The target is the ribosome hibernation promotion factor from Spirochaetota, or possibly one domain of it. Proteins of this family help bacteria keep idle ribosomes inactive.

Target sequence: MTVRGIRYNPSDETREFLDKKLQKLQFAEGYLHDLDIVMTRETEGQGFHLDAKLHFSWGTIKMVSYDCYELYEGIELLTDKIEATARKEKSKIKEH

The site lay where a strand of the target runs through a loop into a helix. The strand carried Tyr66, Asp67 and Cys68, and the loop Tyr69 and Glu70. Along the helix, hydrophobic Leu77 sat among the acids Glu73, Glu76 and Asp80, with Lys81, Ala84 and Lys88 farther on.

The starting design was an 81-residue minibinder that faced this site with its second and third helices and the loop between them.

Starting sequence: SYLEEAREELREFERAARDFERAARARGLPREFARLLQIAAGYTRNLRRAIADEDSTEAEIRALRRIARRYRRRLEAILAQ

Here is the predicted structure of the unmutated complex.
């Protein structure tokens, strides 16, 4: 897993919040091969664009993104979508 | 349906953003107002994308509506001053 910023260096508090929210992904540890998160500052410290790229062990790549004004609200949206996406992709594989 | 409610929220948000842009341009498009318009465009993109995405959940749509509604009220409050 990687977490990086563009025009923004995530604070220790921000990284800790993200890590806490990502704990709900423990169900996917066996098949979410990689997770790349980029936090891009879009305005003079007021807006962000959040990207996540999900790499599944069977080769599927899924991308999710949000624009946000409040970073922690955006992180919640992003991590909820990552979880939902991982659960849905796993369900598709189990049906076969 | 929650999707039709979301489409109505998007229309209201887009209207509020247009009103704010008009007021901002009448004032010479101050940098701080241009910044708020850029953020509004981002929230518009989030909600529009989620409405169109068949994989979006009702919970996701509801969360994005709440955020858009809060920001719309902020834009309106700035214009009321």
């Amino acid at each position: 897993m990687t977490v990086r910023g563009i025009r923004y260096n995530p604070s220790d508090e921000t990284r800790e919040f993200l890590d806490k929210k990502l704990q709900k992904l423990q169900f996917a540890e066996g098949y979410l091969h990689d997770l790349d998160i980029v936090m891009t500052r879009e305005t003079e410290g007021q807006g962000f664009h959040l990207d996540a790229k999900l790499h599944f062990s069977w080769g599927t790549i899924k991308m999710v993104s949000y624009d946000c004004y409040e970073l922690y609200e955006g992180i919640e949206l992003l991590t909820d979508k990552i979880e939902a996406t991982a659960r849905k992709e796993k369900s598709k594989i189990k049906e076969h | 349906s929650y999707l039709e409610e979301a489409r109505e929220e998007l229309r209201e948000f887009e209207r509020a953003a247009r009103d704010f842009e008009r007021a901002a341009r009448a004032r010479g498009l101050p940098r701080e107002f241009a910044r708020l318009l850029q953020i509004a465009a981002g929230y518009t993109r989030n909600l529009r994308r989620a409405i169109a995405d068949e994989d979006s959940t009702e919970a996701e749509i509801r969360a994005l509506r709440r955020i858009a509604r809060r920001y719309r009220r902020r834009l309106e409050a700035i214009l009321a001053q």

Every structure and outcome here is a model's prediction, and none has been checked by experiment. Each variant made one or two swaps in the running best, which at first was the starting design, and was compared with it.

## Binder positions 45 and 46

The Arg45→Gly and Asn46→Asp changes together were predicted to hurt binding badly. In the binder's second helix, Arg45 had formed a salt bridge with target Asp67, while Asn46 had rested against target Tyr66 and Asp67 and hydrogen-bonded to the latter's backbone. The variant could not be placed reliably on the target. Glycine removes the positive charge and tends to loosen a helix, and aspartate would bring a negative charge next to another acid. Either could have been responsible, and neither was kept.

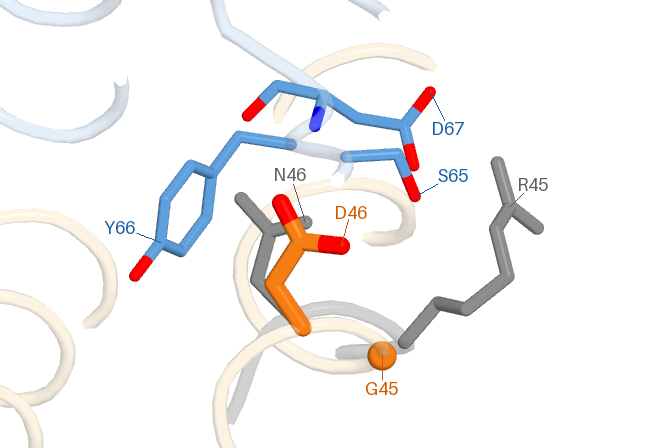
Arg45→Gly and Asn46→Asp laid onto the earlier pose near target Ser65, Tyr66 and Asp67, with old side chains gray, new ones orange and target residues blue. In every panel, a dashed line is a polar contact in that particular model; some don't hold up in repeat predictions, and the text doesn't count them.

## Binder positions 46 and 53

I'd call Asn46→Asp with Asp53→Glu a loser for predicted binding. Asp53, in the binder's loop, had paired with target Lys81, and glutamate kept that charge on a longer arm. Again no trustworthy pose emerged. Suspicion fell on Asp46, common to both variants so far, because it lacks the amide NH₂ with which asparagine can donate a hydrogen bond. It was never tried alone, however. The starting design remained the running best.

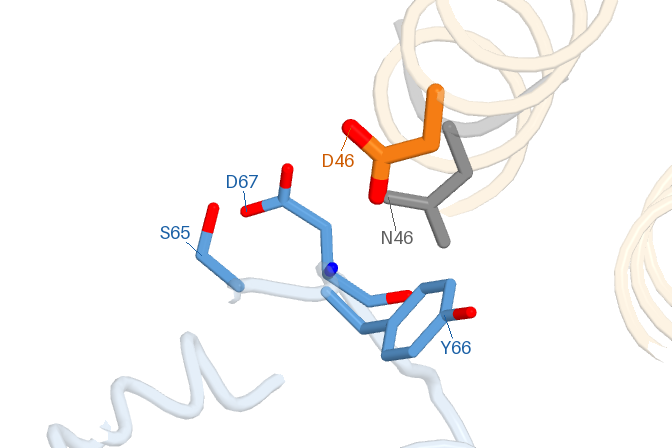
Asn46→Asp laid onto the earlier pose beside target Ser65, Tyr66 and Asp67.

## Binder position 63

For Ala63→Arg, the computed binding verdict was steady. This alanine in the binder's third helix had only grazed target Leu77. Arginine lay against that leucine and formed salt bridges with target Glu76 and Asp80, and binder Arg35 picked up a contact with target Gly45. The chemistry looked well matched, but exposed salt bridges often gain little once the cost of displacing water is paid. The swap was not kept.

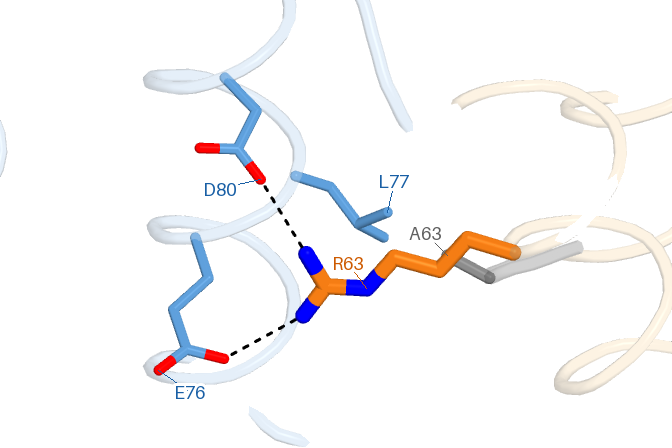
Ala63→Arg with target Glu76, Leu77 and Asp80.

## Binder positions 46 and 63

Combining Asn46→Gln with Ala63→Arg was predicted to help binding. Binder Gln46 kept the packing on target Tyr66 and Asp67 and the backbone hydrogen bond, while Arg63 again reached target Glu76, Leu77 and Asp80. Elsewhere, binder Tyr71 gained contact with target Tyr69 and a hydrogen bond to Glu73, and binder Arg45 lost its salt bridge to target Asp67.

Since Arg63 alone had been neutral, the gain pointed to glutamine, either by itself or in concert with the arginine. Its extra methylene may have let the binder settle differently while preserving the amide's bond. Both swaps entered the running best.

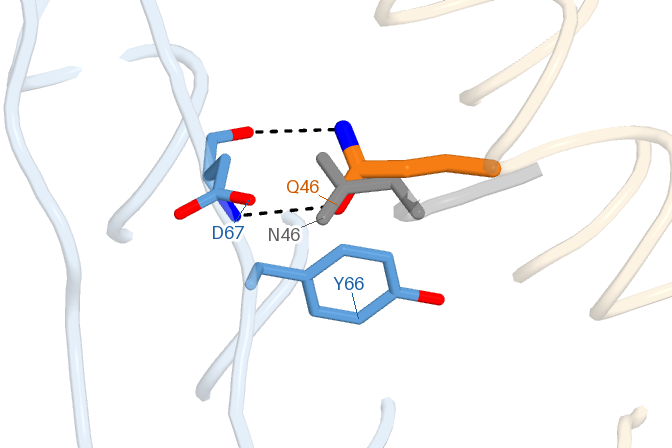
Asn46→Gln beside target Tyr66 and Asp67.

## Binder position 39

I'd call Ile39→Ala a winner for predicted binding, by a wide margin. Isoleucine in the binder's second helix had leaned on target Tyr69, and the much smaller alanine still did. One turn along, binder Tyr43 gained packing against target Tyr69 and Glu73, although binder Asp53 lost its salt bridge with target Lys81. The likely reading is that isoleucine had acted as a spacer, and trimming it let the neighboring ring seat more closely. Ala39 was carried forward.

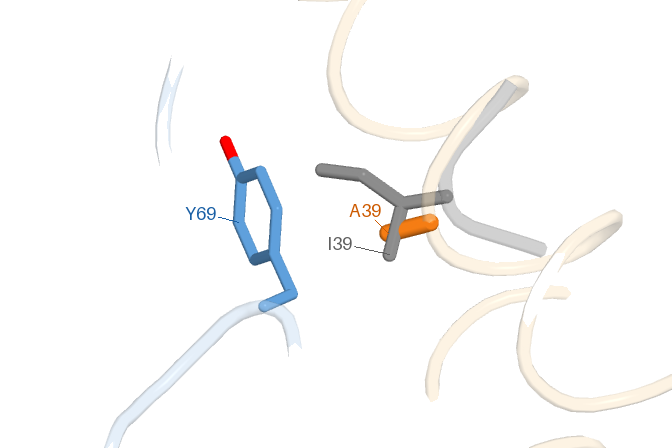
Ile39→Ala next to target Tyr69.

## Binder positions 60 and 70

With Glu60→Trp and Arg70→Lys, the computed verdict on binding was much worse. Both sat in the binder's third helix. Glu60 had hydrogen-bonded to target Tyr66 and paired with Lys81, and Arg70 had paired with target Glu73. The variant had no dependable pose. Replacing a charged hydrogen-bond acceptor with a bulky ring seemed the more disruptive move, since lysine at least stayed positive, but the effects could not be separated. Both swaps were dropped.

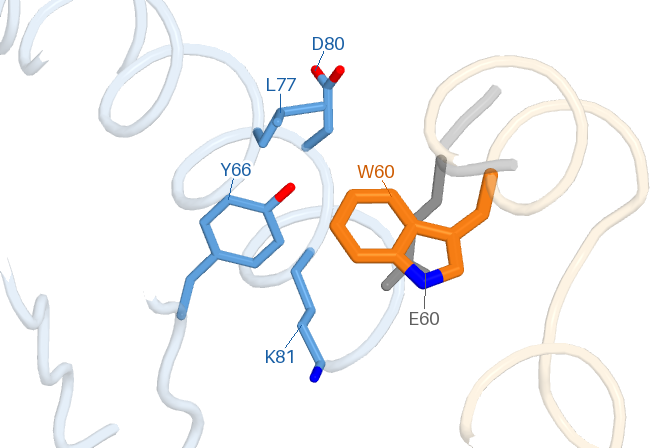
Glu60→Trp among target Tyr66, Leu77, Asp80 and Lys81.

## Binder positions 60 and 64

The Glu60→Tyr and Leu64→Gln changes were predicted to weaken binding sharply. Binder Leu64 had nestled against target Tyr66 and Leu77, a nonpolar patch spanning strand and helix. Glutamine would put a polar amide on that patch, while tyrosine at 60 would give up the charge that complemented target Lys81. No convincing complex was modelled, so these remained possible causes, with neither singled out. The running best stood.

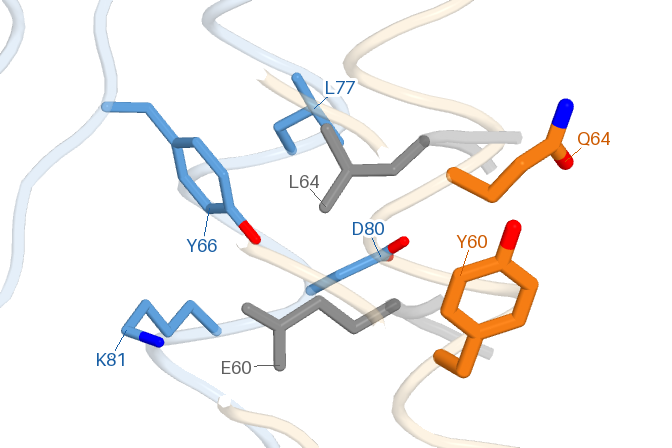
Glu60→Tyr and Leu64→Gln laid onto the earlier pose near target Tyr66, Leu77, Asp80 and Lys81.

## Binder position 59

I'd call Ala59→Ile neutral for predicted binding. Alanine, early in the binder's third helix, had only brushed target Asp80, and isoleucine made fuller contact. A hydrocarbon side chain has little to offer a carboxylate, which may be why the added contact brought no benefit. Ala59 stayed.

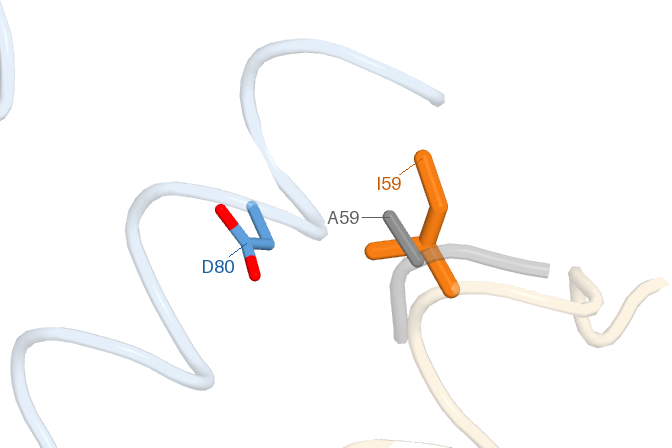
Ala59→Ile beside target Asp80.

## Binder positions 64 and 71

The computed verdict on Leu64→Phe with Tyr71→Ile was a steep decline in binding. Binder Leu64 had covered target Tyr66 and Leu77, and binder Tyr71, farther along the third helix, had lain against target Tyr69 and Glu73 and hydrogen-bonded to the glutamate. The variant's placement was too uncertain to read new contacts from. Phenylalanine is hydrophobic but may have been too large for the leucine's space, and isoleucine has neither the ring nor the hydroxyl of tyrosine. Either might have mattered, and the pair was discarded.

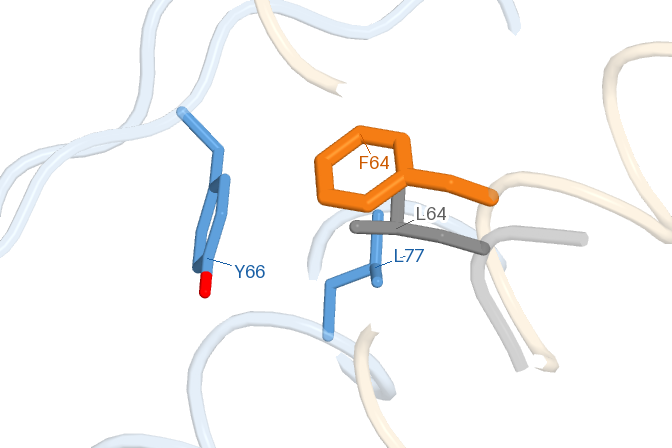
Leu64→Phe near target Tyr66 and Leu77.

## Binder positions 43 and 70

Together, Tyr43→Phe and Arg70→Asn were predicted to hurt binding greatly. Binder Tyr43 had touched target Cys68, Tyr69, Glu73 and Leu77, hydrogen-bonding to the Tyr69 backbone and to Glu73. Phenylalanine lost those bonds and the Tyr69 packing. The short, neutral Asn70 made no lasting contact where arginine had paired with target Glu73.

Binder Arg63 also stopped packing on target Glu76, and a new salt bridge from binder Arg74 to target Glu70 did not compensate. Both swaps took a polar partner from Glu73, so this variant could not apportion the blame. Neither was kept.

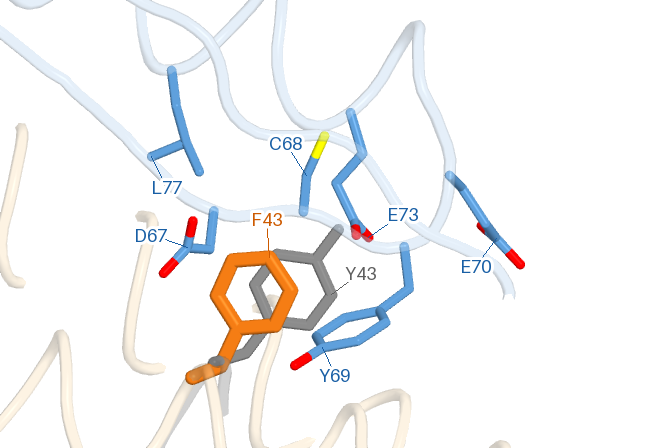
Tyr43→Phe amid target Asp67, Cys68, Tyr69, Glu70, Glu73 and Leu77.

## Binder position 43

I'd call Tyr43→Arg a heavy loser for predicted binding. Arginine can donate hydrogen bonds and might have been expected to suit target Glu73, yet the variant found no reliable pose. A flexible, charged chain probably could not replace the flat ring that had fitted against target Cys68, Tyr69 and Leu77. The binder kept its tyrosine.

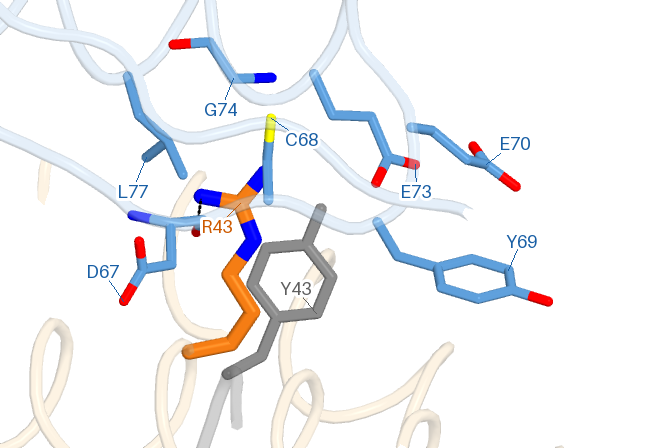
Tyr43→Arg amid target Asp67, Cys68, Tyr69, Glu70, Glu73, Gly74 and Leu77.

## Binder position 57

For Thr57→Ser, the computed binding verdict was an improvement. This residue in the binder's loop only skimmed target Ala84, both before and after. The visible gain was a distant salt bridge between binder Arg74 and target Glu70. Losing a methyl group may have eased the turn into the third helix, but the local contacts did not explain the result. Ser57 joined the running best.

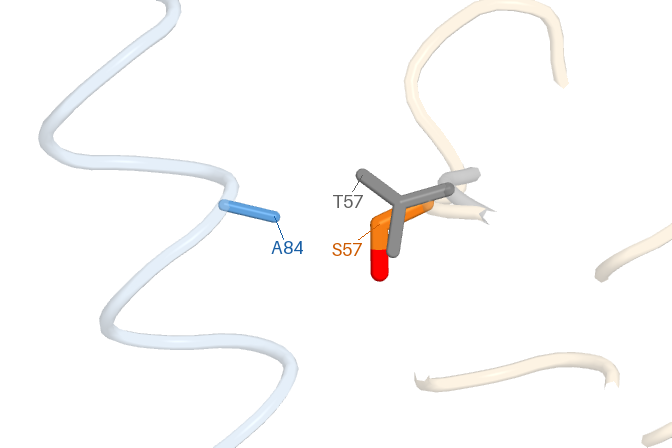
Thr57→Ser near target Ala84.

## Binder position 17

The Ala17→Leu change was predicted to be neutral for binding. The position lay in the binder's first helix, and neither side chain made sustained contact with the target. Both residues suit a helix, so the fold presumably tolerated the added bulk. The swap was not retained.

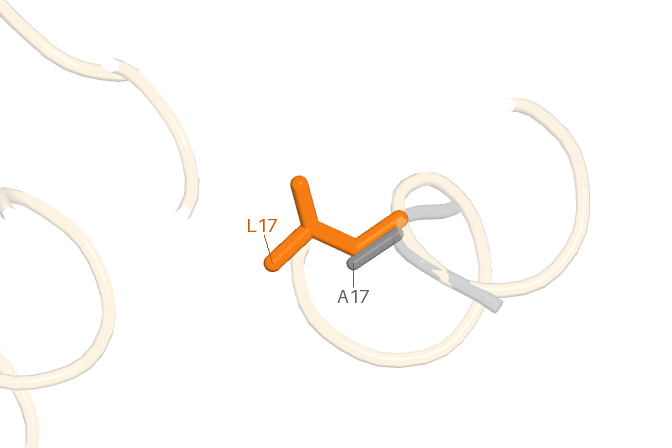
Ala17→Leu, with no target residue close enough to be drawn.

## Binder position 67

I'd call Ile67→Asn a loser for predicted binding, and a big one. Isoleucine in the binder's third helix had packed on target Glu73 and Leu77, whereas asparagine touched only Glu73. Binder Tyr43 also slipped off target Tyr69, binder Arg74 parted from target Glu70, and binder Arg63 came near the like-charged target Lys21. Removing a hydrophobic partner of Leu77 appeared to have unsettled the wider interface. Ile67 was retained.

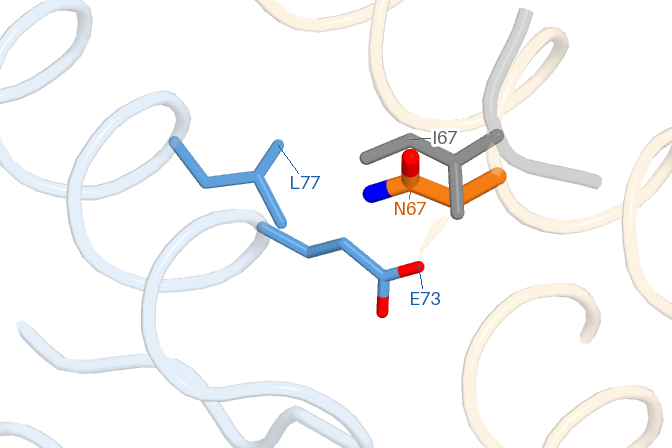
Ile67→Asn beside target Glu73 and Leu77.

## Binder position 43 revisited

With Tyr43→Phe on its own, the computed verdict was far weaker binding. The ring still met target Cys68 and Leu77, but it lost the hydrogen bonds to the Tyr69 backbone and Glu73, along with its packing on those residues. Only a hydroxyl had been removed, so this swap could have sufficed to spoil the earlier pairing with Arg70→Asn. Taken with the arginine variant, it suggested that the site needed both a ring and a polar tip. Tyr43 stayed.

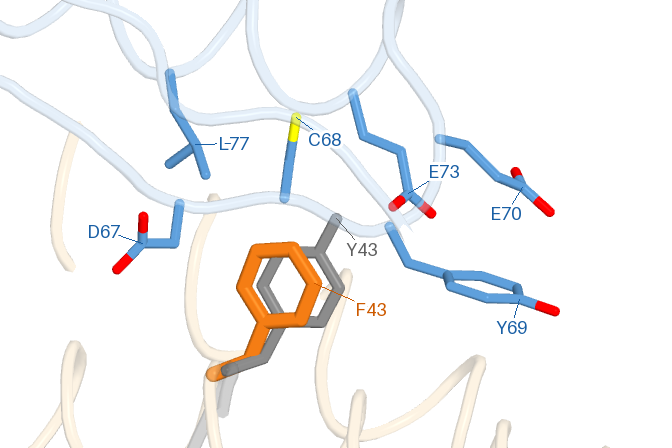
Tyr43→Phe with target Asp67, Cys68, Tyr69, Glu70, Glu73 and Leu77.

## Binder position 59 revisited

The Ala59→Thr change left predicted binding about where it was. Like isoleucine, threonine turned the binder's glancing contact with target Asp80 into closer packing, and its hydroxyl added no hydrogen bond to the target. With polar and nonpolar replacements both neutral, this looked like a tolerant position at the rim of the interface. The running best was unchanged.

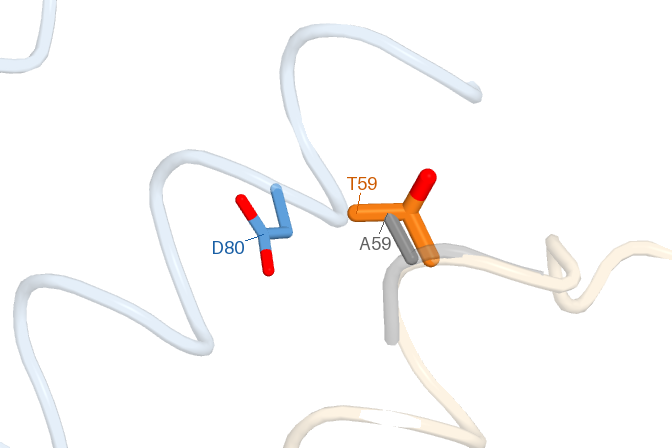
Ala59→Thr beside target Asp80.

## Binder position 39 revisited

I'd call Ala39→Leu a severe loser for predicted binding. Leucine still touched target Tyr69, but binder Tyr43 lost its packing on target Tyr69, Glu73 and Leu77. The salt bridge from binder Asp53 to target Lys81 returned without making up the difference. This largely reversed what had happened when isoleucine was trimmed, supporting the idea that bulk at 39 kept Tyr43 from seating. Leucine was rejected.

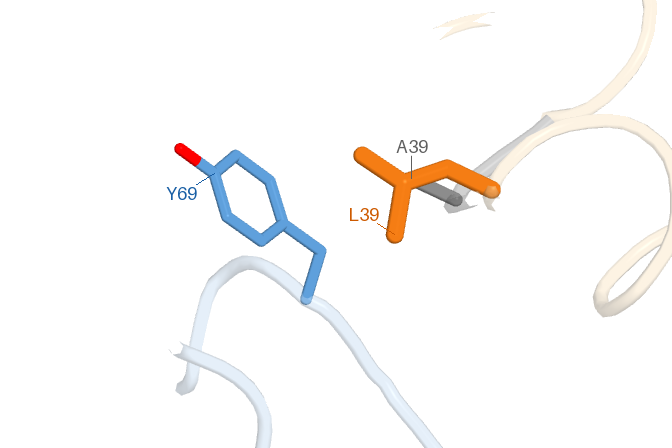
Ala39→Leu next to target Tyr69.

## The resulting design

The overall best carried Ile39→Ala, Asn46→Gln, Thr57→Ser and Ala63→Arg. It was predicted to bind far better than the starting design, and its interface was modelled with confidence.

Final sequence: SYLEEAREELREFERAARDFERAARARGLPREFARLLQAAAGYTRQLRRAIADEDSSEAEIRRLRRIARRYRRRLEAILAQ

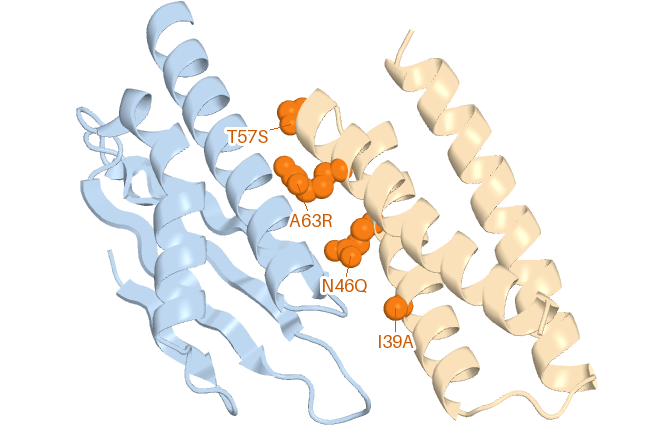
The whole final complex, with the target pale blue, the binder pale orange and side chains that differ from the start as orange spheres.

## What this target wants

The predictions favored an interface built around binder Tyr43, with its ring against target Cys68, Tyr69 and Leu77 and its hydroxyl available to Glu73 and the loop backbone. They also favored a small residue at binder position 39 and hydrophobic Ile67 against target Leu77. Single swaps supported all three preferences.

Paired swaps gave softer support to other binder residues: Gln46 at the target's strand, Glu60 by target Tyr66 and Lys81, Leu64 on target Tyr66 and Leu77, and Arg70 and Tyr71 by target Glu73. Ser57 was preferred for unclear reasons. Binder Arg63 complemented the acids of the target's helix but was neutral alone, and positions 17 and 59 were indifferent to the swaps tried.

The predictions argued against bulk at binder position 39, replacing Tyr43, and a short polar residue at 67, and more tentatively against an acid at 46 or an aromatic ring at 60. Overall, they favored a close fit around the target's Tyr69, Glu73 and Leu77 over extra contacts at the rim.